Interviewer: The target is a DinB family protein from Ignavibacteriota, possibly just one domain of it: MKKRGGFVVAIEHFRTARGLVKKLVDGLSEEQLFAVPQGYANNIAWNAAHVVVTQQLILYKLSGLELHVSEEAVESFRKGTGLEKITPKLFWEAMDFLVEAPEQLSKDYERGVFESFETYETSTGIVLHNIDEAILFNNYHEGIHLGYMMAMRRSI

The starting minibinder is: QKRLTDADINRFVAEKFARSKSGEKLSFPEVALIFFELIIRLGITDMEDLDRLFDAMMAYYEGGPNFQ

This is the structural model for those sequences.
Amino acid sequence: MKKRGGFVVAIEHFRTARGLVKKLVDGLSEEQLFAVPQGYANNIAWNAAHVVVTQQLILYKLSGLELHVSEEAVESFRKGTGLEKITPKLFWEAMDFLVEAPEQLSKDYERGVFESFETYETSTGIVLHNIDEAILFNNYHEGIHLGYMMAMRRSI
Amino acid sequence: QKRLTDADINRFVAEKFARSKSGEKLSFPEVALIFFELIIRLGITDMEDLDRLFDAMMAYYEGGPNFQ
């Protein structure tokens, strides 16, 4: 099912953000991606994979759907994790899905697979009642992490 | 298409920060929201323009515009 205007645009914004993350990641060496810049608690690799796993948690897990990322990736990159479990292998597996996720979402949204949603209160106090609100919140969240990655990139 | 100029970037950045006229420094989430809005509004799709936008915004975030 296709919605006029609003969610086509929101999914295009998601696609744009992921394209920029991909260009950022592709422009750095693995050593740079995993470096912890002075004054930071994590790295670009964590932030890039974090947006991949979080989008799946917020949109797909809360909709009762199977994730396109492994349980190991989730436990390594989800909110609240540090760097002790992350590996280049897990990172590059997440990056293999980075720009495929907007295409998955676009296809699934058009086909109406999001039939239910577990109402969820985010740590910001924003409450998500359905997939549409989750998509908008996810765009906000990914913008924050793109900003972090841009700042870190200047320090590595 | 028309290349995004530094003057255009600086104008849109100044506009967004002027609208937050409390005189208090914006939190990082507030800055990130402005950043994302401007990426979209300016049609940024490459790293060069993204860097230019980020640099302009950091100037405001750290102490005001220096875009003369």

Designer: All structures and outcomes here are computed predictions, untested by experiment.

Interviewer: How does a binder with F28Y and L50R look for binding?

Designer: Very poor; predicted binding deteriorates sharply. In the parent sequence, F28 rests on the target's G147 and Y148, and L50 on its L20 and M150. The mutant has no reliable placement. Arginine brings charge to a greasy patch, a plausible cause, though the added hydroxyl at 28 may also matter.

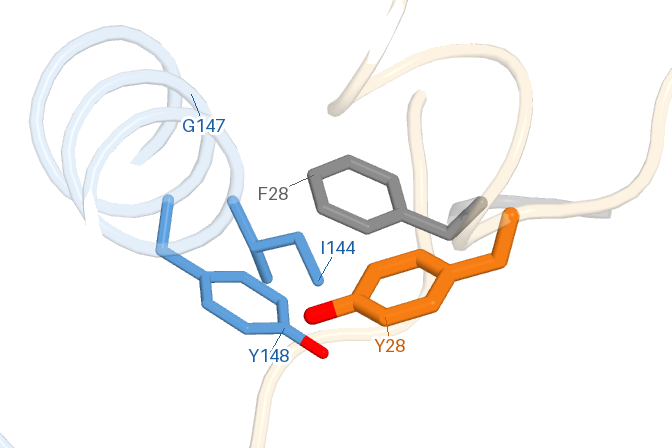
F28Y near target I144, G147 and Y148, overlaid on the parent's pose, with the old side chain gray, the new one orange and target residues blue. The close-ups each come from a single predicted structure, whose polar contacts are dashed; the discussion ignores those that don't recur across predictions.

Interviewer: Would you expect L33W with D46Q to loosen this binder's hold on the target?

Designer: Yes, the predicted hold loosens, and the pose becomes uncertain. L33 lies against target Y140, where tryptophan may be too bulky. D46 only grazes target L20 and K23, but glutamine removes a negative charge near that lysine.

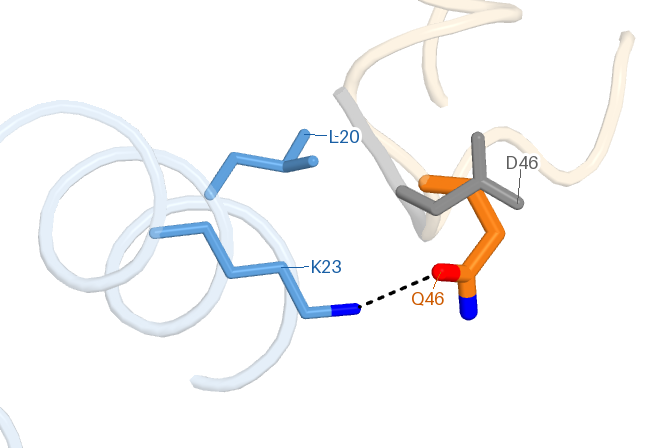
D46Q beside target L20 and K23.

Interviewer: Do D46W and M47Y cost us anything in binding?

Designer: Yes, much of the predicted binding is lost, with no dependable pose. The parent's flexible M47 fits against target K23, L24 and R153. Rigid rings there and at neighbouring loop position 46 may be hard to accommodate.

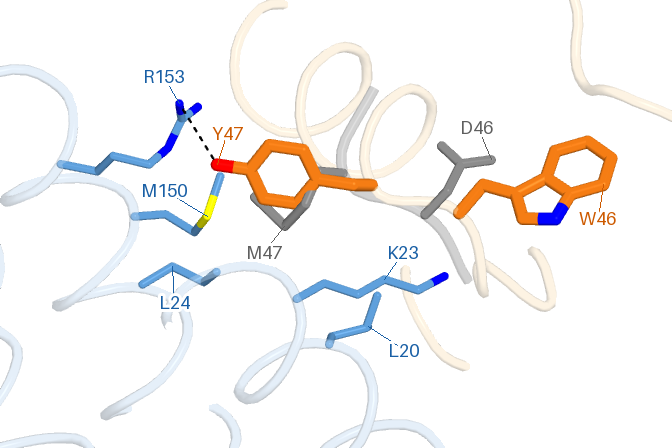
M47Y and D46W with target L20, K23, L24 and R153.

Interviewer: Consider F35V with I44P. Does the pair raise, lower or preserve binding?

Designer: It lowers predicted binding greatly, leaving the placement unresolved. F35 covers target L146, G147 and M150, a surface that valine is probably too short to span. I44 merely brushes target T16 and L20, but proline could reshape its loop.

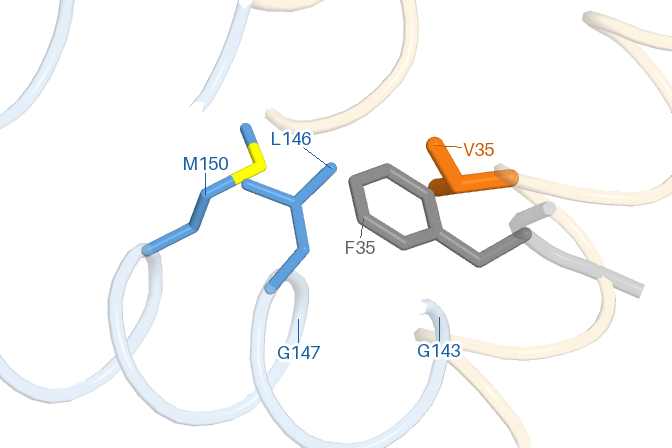
F35V facing target L146, G147 and M150.

Interviewer: How do P29E and A32L look for binding?

Designer: Very promising; predicted binding improves greatly. P29 hardly reaches target Y140, whereas E29 meets target I144 and hydrogen-bonds to Y148. A32 touches only target I144, while L32 extends to G147 and Y148 too. Binder L33 picks up I144, and F28 loses G147. Leucine plausibly fills the room above the glycine while glutamate secures the tyrosine, though their shares can't be separated. This mutant becomes the parent sequence.

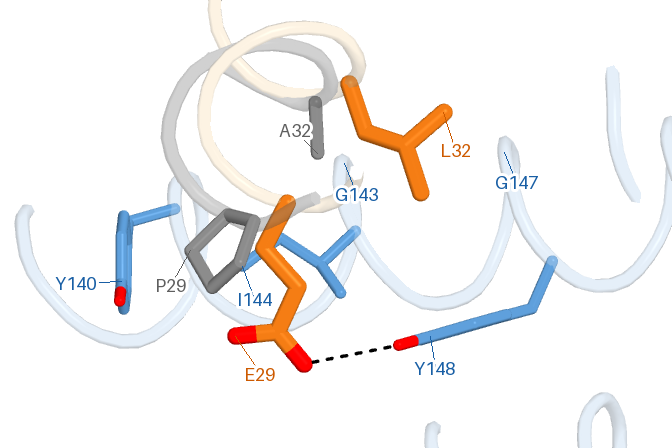
A32L and P29E with target I144, G147 and Y148.

Interviewer: Would you expect F28M, E29T, F36D and D55E together to loosen the hold?

Designer: Yes, it loosens drastically in the prediction, and no clear pose emerges. The parent's F28 and E29 engage target Y148, F36 sits on target A17 and G143, and D55 forms a salt bridge with target R154. Aspartate on the nonpolar site at 36 is a likely problem, and threonine may fall short of Y148, but the effects are entangled.

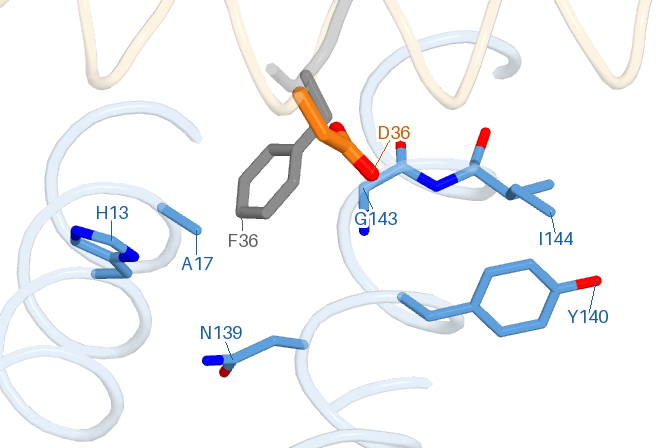
F36D near target A17 and G143, overlaid on the parent's pose.

Interviewer: Do L33K and D46G cost us anything?

Designer: Yes, the predicted loss is large, and the binder can't be placed with confidence. Lysine puts a charge where L33 lies against target Y140 and I144. Glycine may slacken the loop, and it removes the acid near target K23.

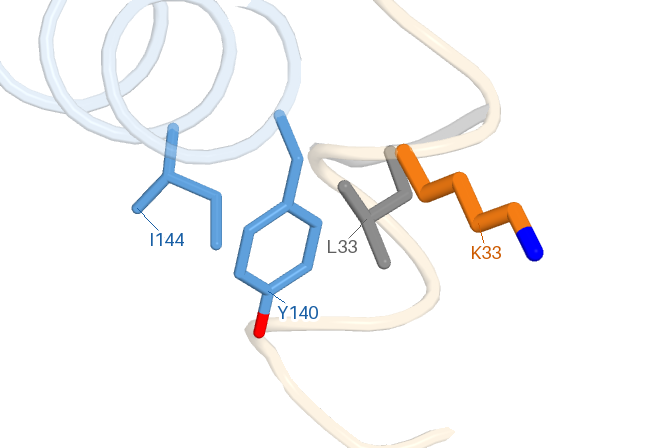
L33K near target Y140 and I144, overlaid on the parent's pose.

Interviewer: Consider F36K with I44Y. Is binding raised, lowered or preserved?

Designer: Lowered steeply, by the prediction, with no trustworthy pose. Target A17 and G143 offer a flat ring somewhere to rest, but nothing to offset lysine's charge. Tyrosine also adds bulk at 44, on the fringe near target T16 and L20.

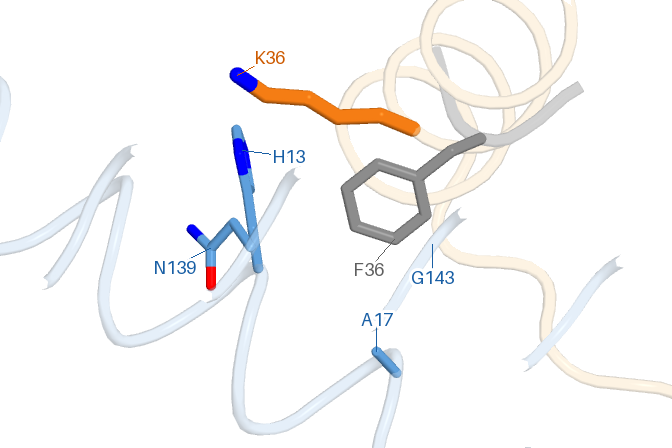
F36K near target A17 and G143, overlaid on the parent's pose.

Interviewer: How do F36Y and L50H look?

Designer: Very poor; modelled binding falls a long way and the pose is unsettled. Tyrosine keeps the ring over target A17 and G143 but adds a hydroxyl that may lack a partner. Histidine makes the contact with target L20 and M150 more polar, so either could be responsible.

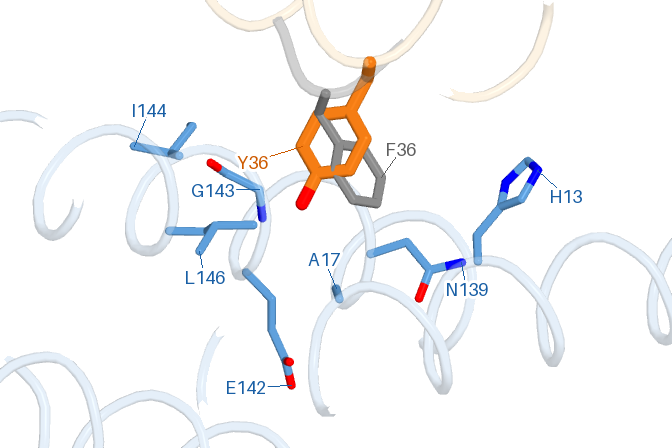
F36Y among target H13, A17, N139 and G143.

Interviewer: Would you expect I40H with F54I to loosen the hold?

Designer: Yes, the computed hold is far looser, without a convincing placement. I40 contacts target H13 and T16, and F54 spreads over target M150, A151 and R154. Histidine is less greasy than isoleucine, and a branched side chain at 54 probably can't replace the ring's broad face.

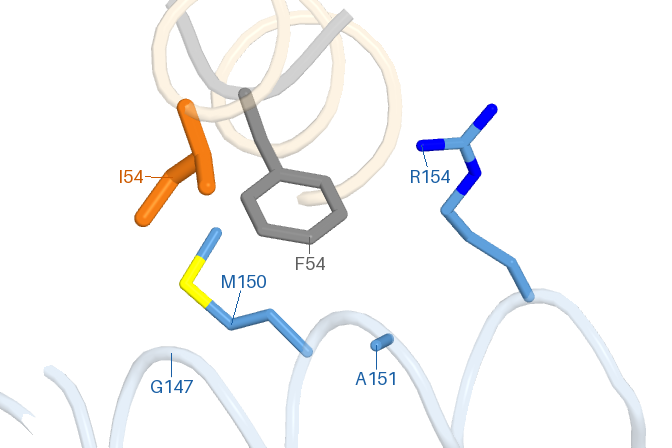
F54I beside target M150, A151 and R154.

Interviewer: Do F36W and I40L cost us anything?

Designer: No, the mutant gains predicted binding. W36 keeps target A17 and G143 and adds H13, while L40 keeps target H13 but gives up T16. Elsewhere, binder F28 reaches target A151, M58 reaches R154, and L33 loses I144. The larger ring may cover these small residues better, although leucine could contribute. Both substitutions enter the parent sequence.

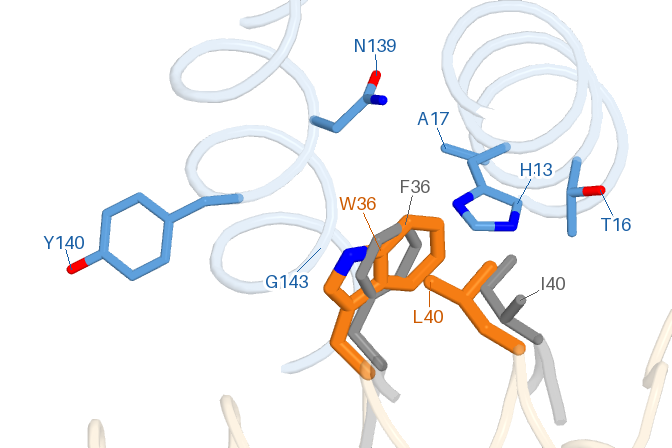
F36W and I40L with target H13, T16, A17 and G143.

Interviewer: Consider F12H with F54Y. Do they raise, lower or preserve binding?

Designer: They roughly preserve it in the prediction. Position 12 has no lasting target contact either way, and Y54 covers target M150, A151 and R154 just as phenylalanine does, suggesting that the ring is what counts. Binder D51 gains a salt bridge to R154 as M58 loses touch with it. The parent sequence stays.

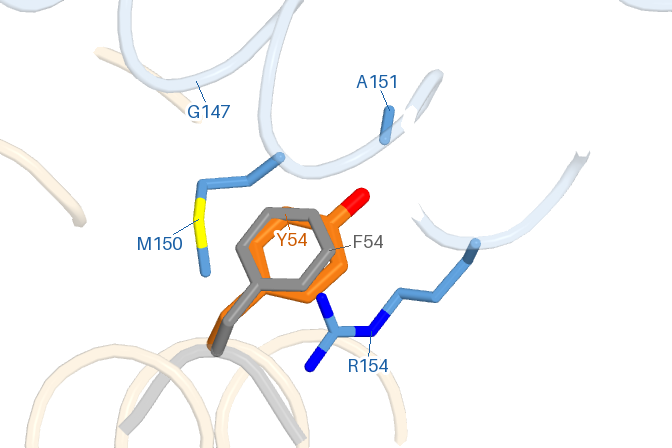
F54Y with target M150, A151 and R154.

Interviewer: How do R19E, V31A, R41F and F54Y look together?

Designer: Promising; predicted binding improves. Positions 19, 31 and 41 make no consistent target contact before or after, and Y54 keeps target M150, A151 and R154. Binder D51 again bridges to R154, while M58 loses R154 and W36 loses H13. The contacts don't explain the gain. Since F54Y was in the previous, neutral mutant, the others may act indirectly. All four join the parent sequence.

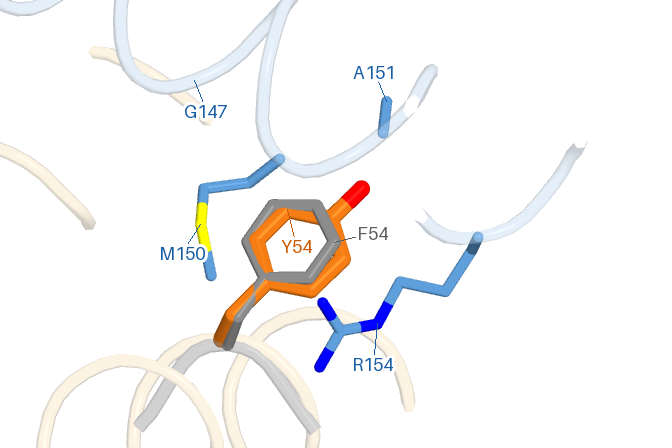
F54Y against target G147, M150, A151 and R154.

Interviewer: Would you expect L32W with W36L to loosen the hold?

Designer: Yes, severely, in a prediction that yields no reliable pose. In the current parent, L32 fits against target G147 and Y148. W36 lies on target A17, N139 and G143 and hydrogen-bonds to the backbone of N139. The swap probably crowds one site and underfills the other, and leucine's side chain can't make that bond.

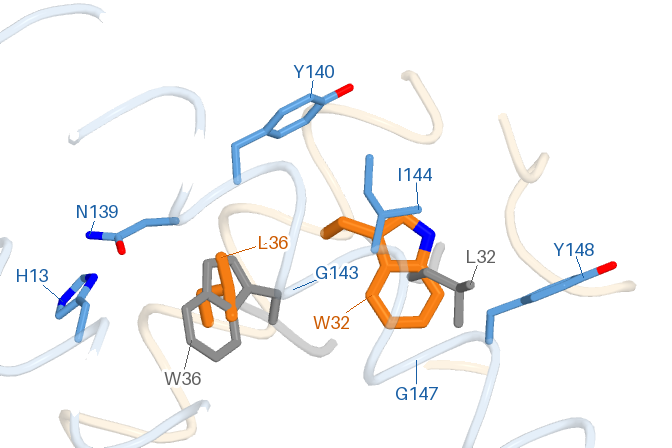
W36L and L32W with target N139, G143, G147 and Y148.

Interviewer: Do F35S and M47P cost us anything?

Designer: Yes, predicted binding suffers heavily and the placement is doubtful. Serine removes the ring covering target G147 and M150. Proline takes away methionine's reach toward target K23 and L24, and may alter the start of the binder's third helix.

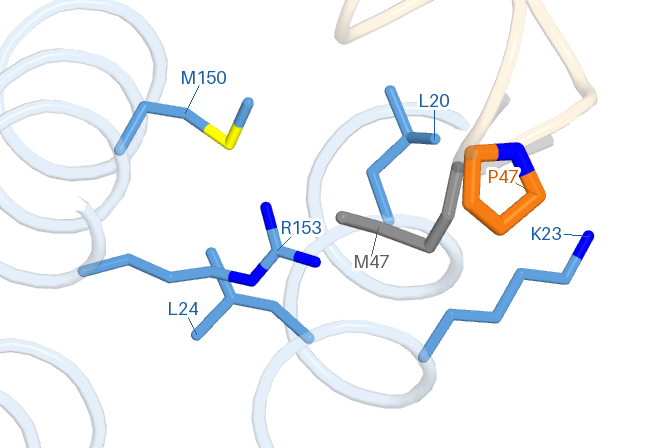
M47P near target K23 and L24, overlaid on the parent's pose.

Interviewer: Consider E29F, W36Y, M47E and Y54R. Is binding raised, lowered or preserved?

Designer: It is predicted to be far lower, with no settled pose. Phenylalanine can't keep E29's hydrogen bond to target Y148, and tyrosine may not reproduce W36's bond to N139. Glutamate brings charge beside target L24, and arginine replaces the ring next to the positive target R154. Any of these could hurt.

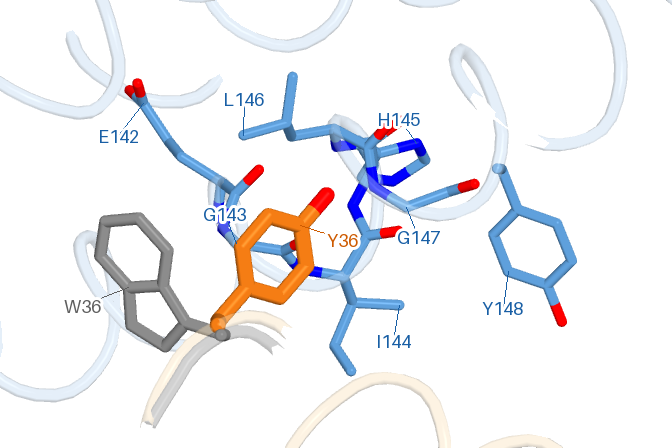
W36Y near target G143, I144 and G147, overlaid on the parent's pose.

Interviewer: How do E24K and E48D look?

Designer: Unremarkable, with predicted binding about unchanged. Neither binder position holds a target contact before or after. Binder D51 gains a hydrogen bond involving backbone with target R154, and W36 loses its bond to N139, with no evident net effect. Neither substitution is kept.

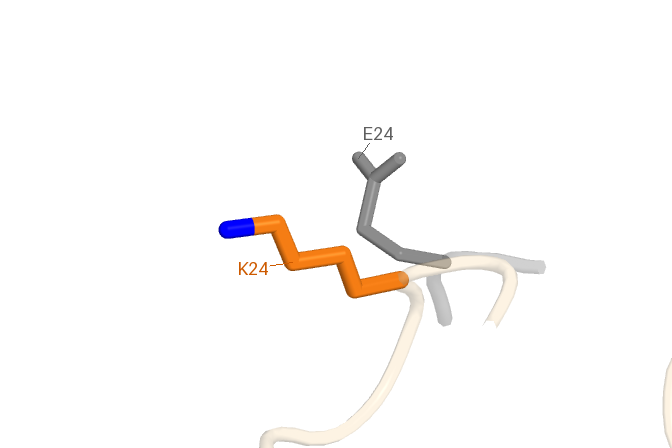
E24K, with no target residue close enough to draw.

Interviewer: Would you expect K2E with L4P to loosen the hold?

Designer: No, the predicted hold is essentially unchanged. Both lie in the binder's N-terminal loop and stay clear of the target, which probably explains why a charge reversal and a proline are tolerated. The parent sequence stays.

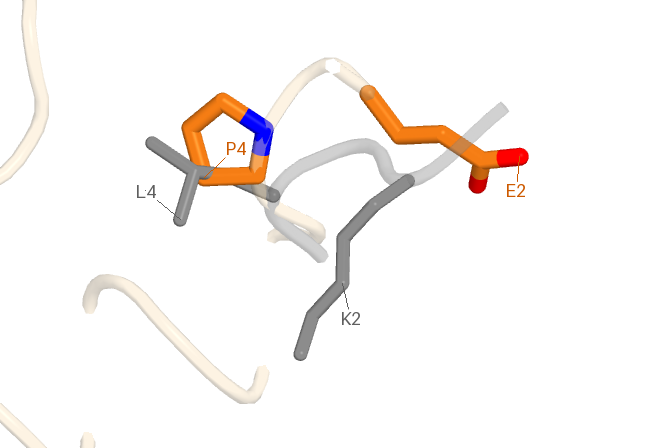
K2E and L4P, with no target residue close enough to draw.

Interviewer: Which design is best overall?

Designer: The one carrying R19E, P29E, V31A, A32L, F36W, I40L, R41F and F54Y. It is predicted to bind far better than the start, with a confidently modelled interface. Its sequence is: QKRLTDADINRFVAEKFAESKSGEKLSFEEALLIFWELILFLGITDMEDLDRLYDAMMAYYEGGPNFQ

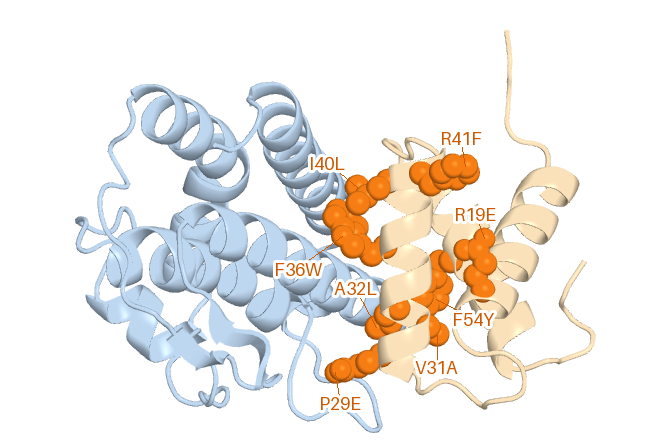
The final complex, with the target pale blue, the binder pale orange and side chains that differ from the start as orange spheres.

Interviewer: What does this target want from a binder?

Designer: The predictions favor nonpolar side chains fitted over the small residues of its helices. On the binder's second helix, that means leucine at 32 and phenylalanine at 35 around target G147, and tryptophan at 36 over A17 and G143. Binder F28, L33 and L40 extend the contact to target Y148, Y140 and H13. On the third helix, they favor methionine at 47 by target L24, leucine at 50 by L20 and M150, and phenylalanine or tyrosine at 54 over A151.

Polar partners complete the modelled interface: binder E29 for target Y148, the T45 backbone for K23, and D51 and D55 for R153 and R154.

The predictions disfavor mutants that put charge into the nonpolar contacts, give up the rings at 35, 36 or 54, place tryptophan at 32 or 33, or put proline at 44 or 47. Those substitutions always came with others, so each warning is an inference.